# Mutating a nanobody against immunity protein Imm1

The target was immunity protein Imm1 from Eubacteriales.

Target sequence: MLVCANNGNFPANDKDELKTALNAACGEIWLGEGTDSYPCMAILCCEDGASINYFESEGGTAYVSIGDKTRHGTIDVNIDGEVYQLSRGQIVPEEKILEIAEAFMNEMKLPECVEWEKI

Starting nanobody, numbered sequentially along the chain: QVQLQESGGGLVQAGDSLRLSCAASGRRSNIAAFGWFRQAPGKEREFVAASASKTYYADSVKGRFTISRNNAKNTVYLQMNSLKPEDTAVYYCVAIRFAVAGDISDESGYNYWGQGTQVTVSS

All structures and outcomes were computed rather than measured, so every effect on binding is a prediction.

The starting nanobody served as the reference for a candidate that changed Ser53 to Asp, Arg97 to Ile and Ala99 to Pro. Ser53 in CDR2 had hydrogen-bonded to target Ile119. In CDR3, Arg97 had formed a salt bridge with target Glu28, and the Ala99 backbone had bonded to target Asn53. The candidate scored far below the reference. It could not be placed reliably on the target, leaving no contacts to explain the result.

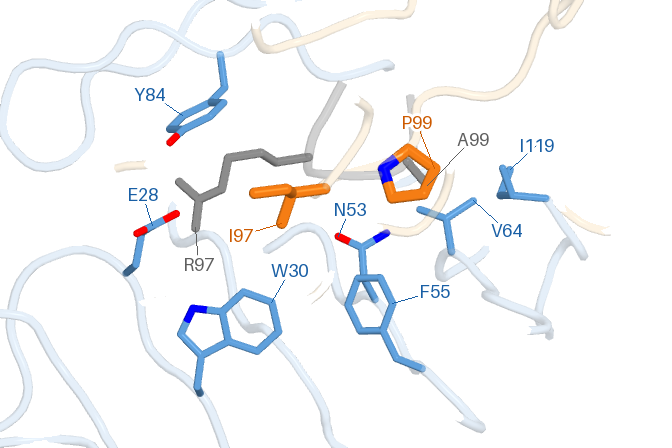
Ala99 to Pro and Arg97 to Ile near target Glu28 and Asn53, with old side chains gray, new ones orange and target residues blue. Here and below, any dashes link polar atoms that lie close in one sampled model; the text goes by what most predictions agree on, which may be fewer bonds.

The next candidate changed Arg27 to Trp in CDR1 and Phe98 to Trp in CDR3. Arg27 had paired with target Asp80, while Phe98 had nestled among target Glu28, Trp30, Ala42, Leu44, Asn53 and Tyr84. This combination underperformed in silico. Trp27 lay against target Glu28 but could form no salt bridge, and Trp98 lost target Ala42, perhaps because its larger ring sat differently in the pocket.

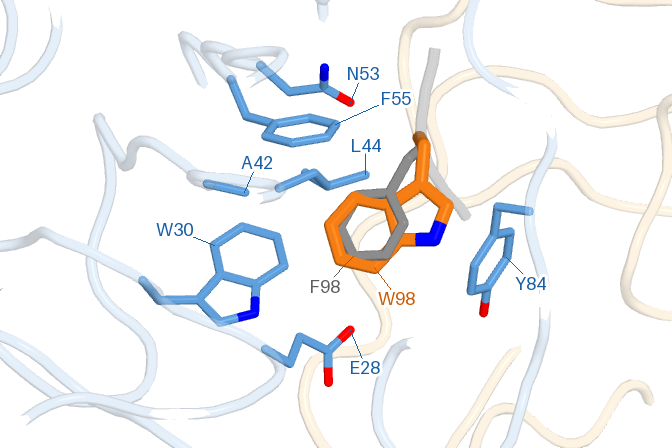
Phe98 to Trp among target Trp30, Ala42, Leu44 and Tyr84.

Asn30 to Pro and Ala32 to Leu in CDR1 came with Val100 to Thr in CDR3. Asn30 had rested on target Trp30, whereas the other two only grazed the target. The candidate scored far above the reference and replaced it. Pro30 met target Trp30, Tyr38 and Phe55, Leu32 reached target Phe55 and Ile119, and the Thr100 backbone bonded to target Gln90. Covering this aromatic patch with nonpolar side chains probably contributed.

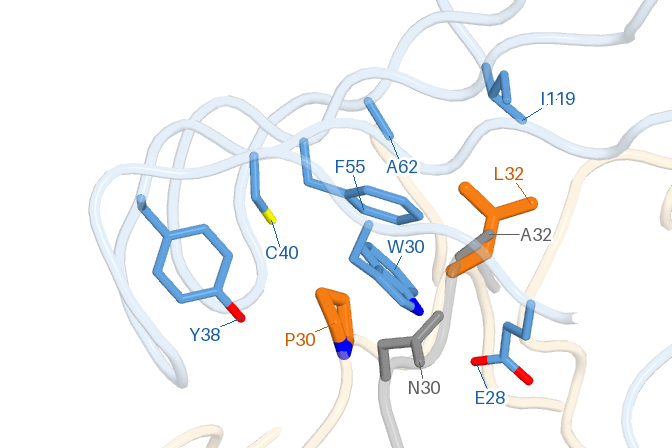
Asn30 to Pro and Ala32 to Leu beside target Trp30, Tyr38, Phe55 and Ile119.

On this new reference, Arg28 to Ile, Pro30 to Ala and Leu32 to Phe altered a salt bridge to target Asp36 and both residues covering the aromatic patch. The set was predicted to be strongly deleterious. Ile28 found no lasting partner, Ala30 lost target Tyr38, and Phe32 lost target Phe55, suggesting that shape mattered as well as hydrophobicity.

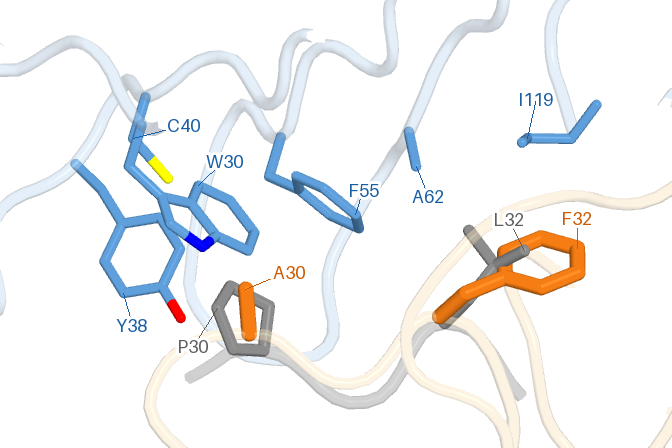
Pro30 to Ala and Leu32 to Phe near target Tyr38, Phe55 and Ile119.

Pro30 to Asn and Leu32 to Ala restored the starting residues over the same patch while keeping Thr100. The candidate scored below the reference. Asn30 did not reach target Tyr38, Ala32 only brushed target Ile119, and Thr100 lost its hydrogen bond. This supported Pro30 and Leu32 as a pair, without separating their contributions.

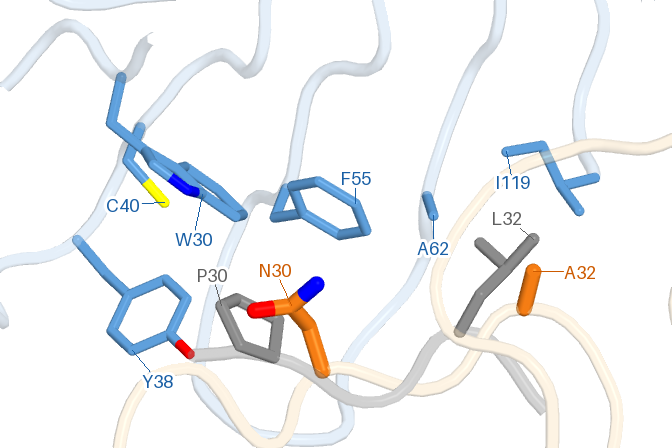
Pro30 to Asn and Leu32 to Ala near target Trp30, Tyr38, Phe55 and Ile119.

Another candidate combined Arg28 to Asn with Gly102 to Tyr. Arg28 had paired with target Asp36, while Gly102 in CDR3 had no stable contact. It outperformed the reference in silico, and both mutations were carried forward. Asn28 only skimmed target Asp36, but Tyr102 lay against target Gln85 and hydrogen-bonded to it. The salt bridge was apparently dispensable, and tyrosine may have helped by supplying a side chain where glycine had none.

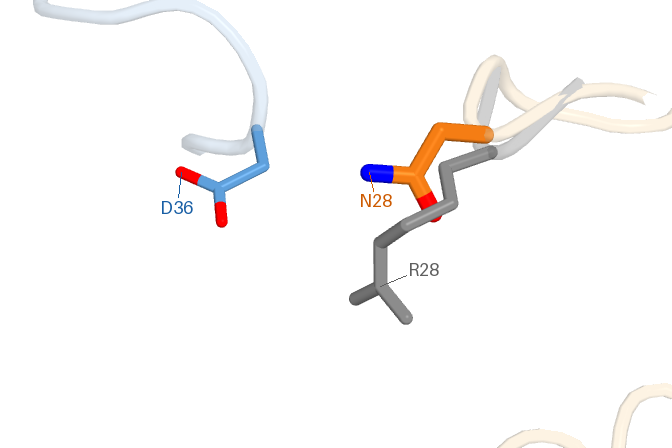
Arg28 to Asn beside target Asp36.

Asn28 to Leu, Ser29 to Phe and Leu32 to Ile followed in CDR1. On the target, Asn28 had skimmed Asp36, Ser29 had touched Trp30, and Leu32 had spanned Phe55 and Ile119. These mutations were expected to hurt considerably. Phe29 reached target Asp36, Tyr38 and Cys40, Ile32 traded target Ile119 for Ala62, and binder Ser53 lost some contacts. The new packing may have displaced more useful interactions.

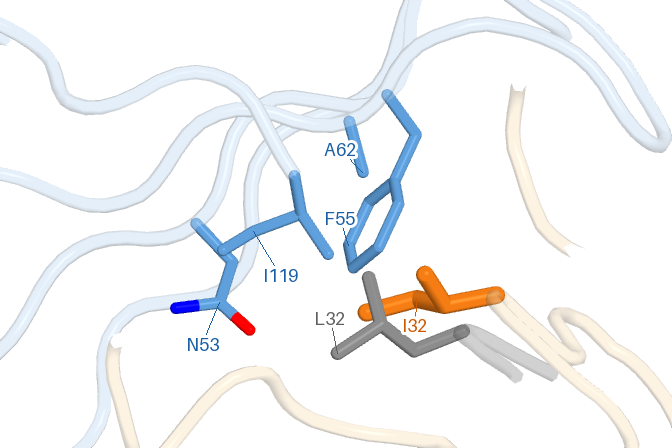
Leu32 to Ile near target Phe55, Ala62 and Ile119.

Next came Arg27 to Ser, Phe98 to Gly and Tyr112 to Phe. Arg27 had bridged target Glu28 and Asp80, Phe98 had filled its pocket, and Tyr112 in CDR3 had leaned on target Glu82. The candidate underperformed badly in silico. No dependable binding arrangement emerged, so the emptied pocket was only a plausible explanation.

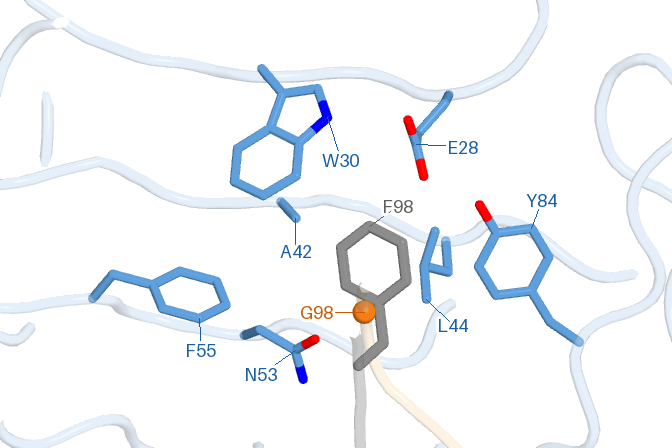
Phe98 to Gly among target Trp30, Ala42, Leu44 and Tyr84.

Leu32 to Pro, Phe98 to Tyr and Tyr102 to Ile changed residues contacting the target's Phe55 and Ile119, its pocket and its Gln85, respectively. The result scored far below the reference. Pro32 lost target Ile119, and Ile102 left target Gln85. Tyr98 hydrogen-bonded to target Glu28 but lost target Asn53 and Ile79, possibly because accommodating the hydroxyl moved the ring.

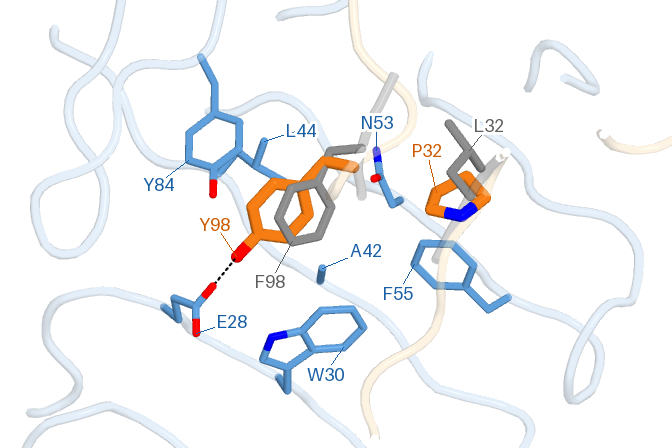
Phe98 to Tyr and Leu32 to Pro near target Glu28, Trp30 and Phe55.

Ser53 to Thr was joined by Arg97 to Ser and Thr100 to Val. On the target, Ser53 had bonded to the backbone of Ala62 and Ile119, Arg97 had paired with Glu28, and Thr100 had bonded to Gln90. The combination was predicted to be highly deleterious. All those interactions disappeared, as did the salt bridges of binder Arg27. Threonine's extra methyl may have crowded a tight site, while Ser97 offered the acidic surface no countercharge.

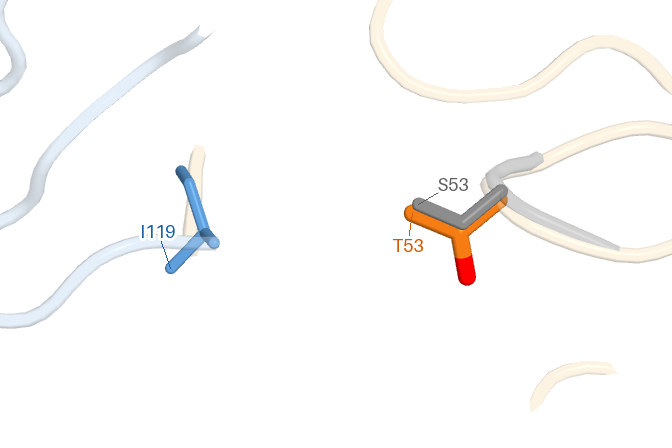
Ser53 to Thr beside target Ile119, with the old binder overlaid on the new pose.

Ala101 to Leu and Tyr112 to Met were tried together in CDR3. Ala101 had touched target Ser87 and shared a backbone hydrogen bond with target Gln85, while Tyr112 had contacted target Glu82. The pair was expected to hurt greatly. Leu101 only grazed target Gln90, and Met112 made no lasting contact. Leucine was perhaps too bulky to let the backbones meet.

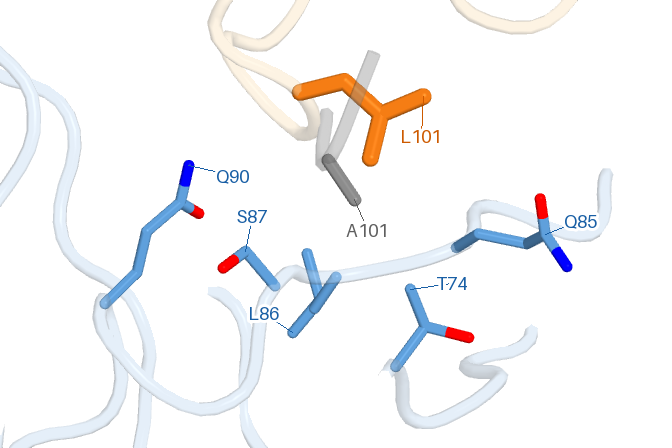
Ala101 to Leu near target Gln85, Ser87 and Gln90.

Phe98 to Trp returned alongside Asn111 to Arg and Tyr112 to Phe. Phe98 had occupied the pocket, Asn111 had bonded to the backbone of target Val83, and Tyr112 had touched target Glu82. This candidate scored far below the reference. Arg111 exchanged the hydrogen bond for a salt bridge to target Glu82, which Phe112 no longer touched, and Trp98 again missed target Ala42. The new charge pair apparently could not offset the losses.

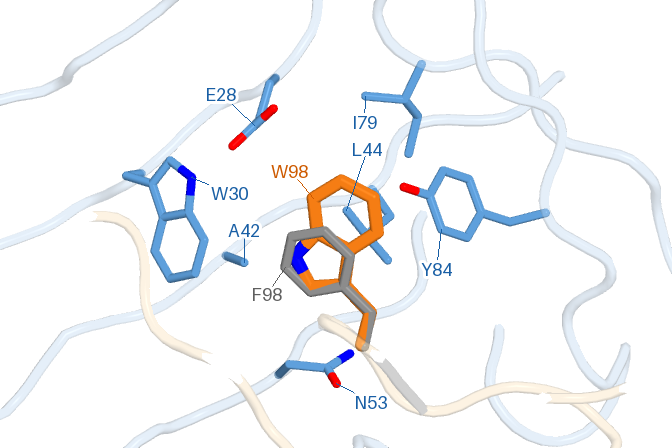
Phe98 to Trp among target Trp30, Ala42, Ile79 and Tyr84.

Ser53 to Asn, Phe98 to Ile and Asn111 to His changed the pocket residue and two side chains bonded to the target backbone. In silico, the candidate underperformed by a wide margin. The nanobody shifted, Ile98 retained only target Glu28, Trp30 and Leu44, and the hydrogen bonds to target Ala62 and Val83 vanished. A branched side chain probably filled the pocket less well than a flat ring.

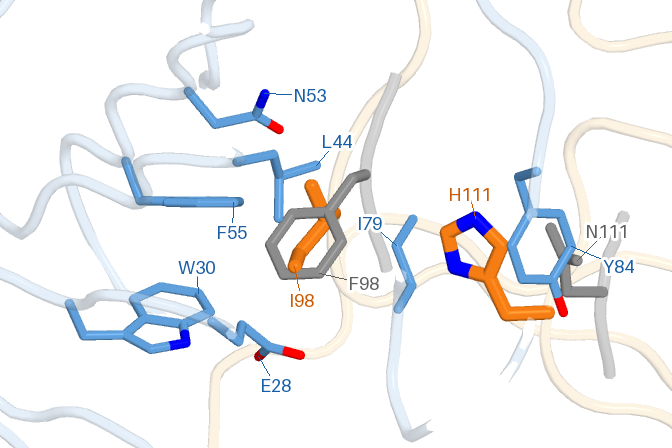
Phe98 to Ile and Asn111 to His near target Trp30, Leu44 and Tyr84.

Ala101 to Pro and Tyr102 to Arg replaced neighbors that both hydrogen-bonded to target Gln85. The pair was predicted to be strongly deleterious. Arg102 kept a hydrogen bond but not the packing, and Pro101 lost the backbone bond, plausibly because proline has no amide hydrogen to donate.

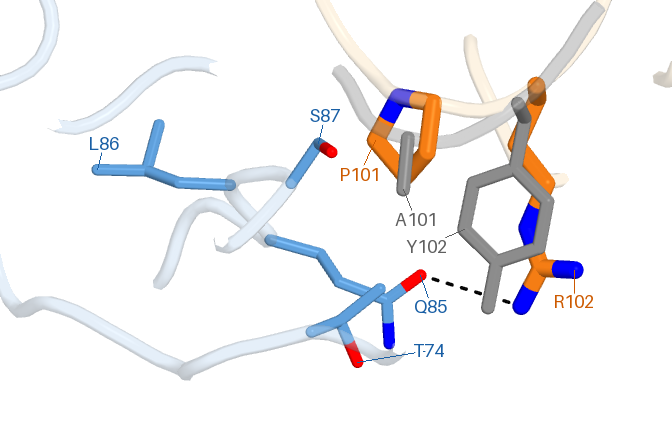
Ala101 to Pro and Tyr102 to Arg near target Gln85, Leu86 and Ser87.

Tyr56 to Ile in CDR2 accompanied Ile96 to Thr and Ser105 to Thr in CDR3. Ile96 had brushed target Tyr84, and the others had no stable target contact. The candidate scored above the reference and took its place. The new residues stayed just as peripheral, while binder Leu32 gained target Ala62 and binder Phe98 lost target Glu28. These contacts did not clearly explain the gain.

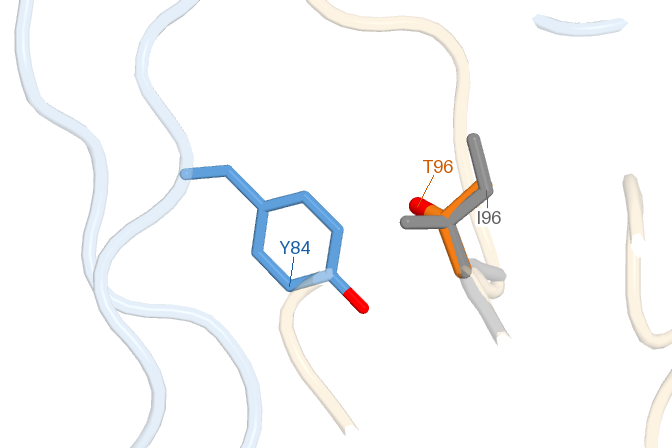
Ile96 to Thr beside target Tyr84.

That candidate was the best overall and far outperformed the starting nanobody in silico. It carried Arg28 to Asn, Asn30 to Pro, Ala32 to Leu, Tyr56 to Ile, Ile96 to Thr, Val100 to Thr, Gly102 to Tyr and Ser105 to Thr.

Final sequence: QVQLQESGGGLVQAGDSLRLSCAASGRNSPILAFGWFRQAPGKEREFVAASASKTIYADSVKGRFTISRNNAKNTVYLQMNSLKPEDTAVYYCVATRFATAYDITDESGYNYWGQGTQVTVSS

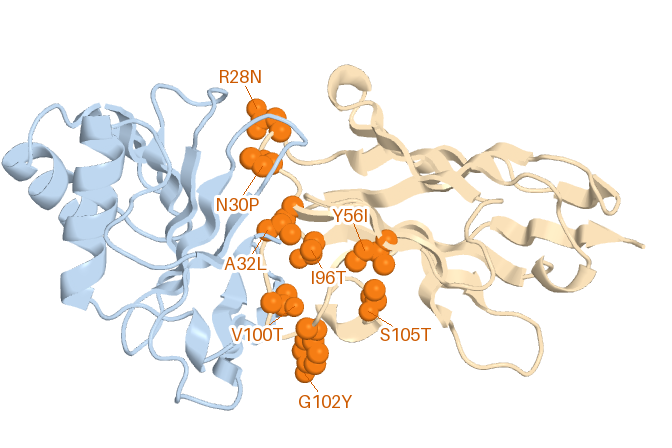
The final complex, with the target pale blue, the binder pale orange and side chains that differ from the start as orange spheres.

Because mutations came in groups, preferences at single positions remain inferences. The predictions favored a binder with Phe98 in the largely hydrophobic pocket and nonpolar Pro30 and Leu32 over the aromatic patch. Around these, they favored positive Arg27 and Arg97 facing target Glu28 and Asp80, and small polar Ser53 and Asn111 bonding to the target backbone. Along CDR3, they favored Thr100 with its backbone on target Gln90, compact Ala101 and aromatic Tyr102 at target Gln85, and Tyr112 against target Glu82. They disfavored combinations that resized or hydroxylated Phe98, replaced Leu32, enlarged Ser53 or Ala101, or removed the charge of Arg27 or Arg97, even when new contacts appeared elsewhere.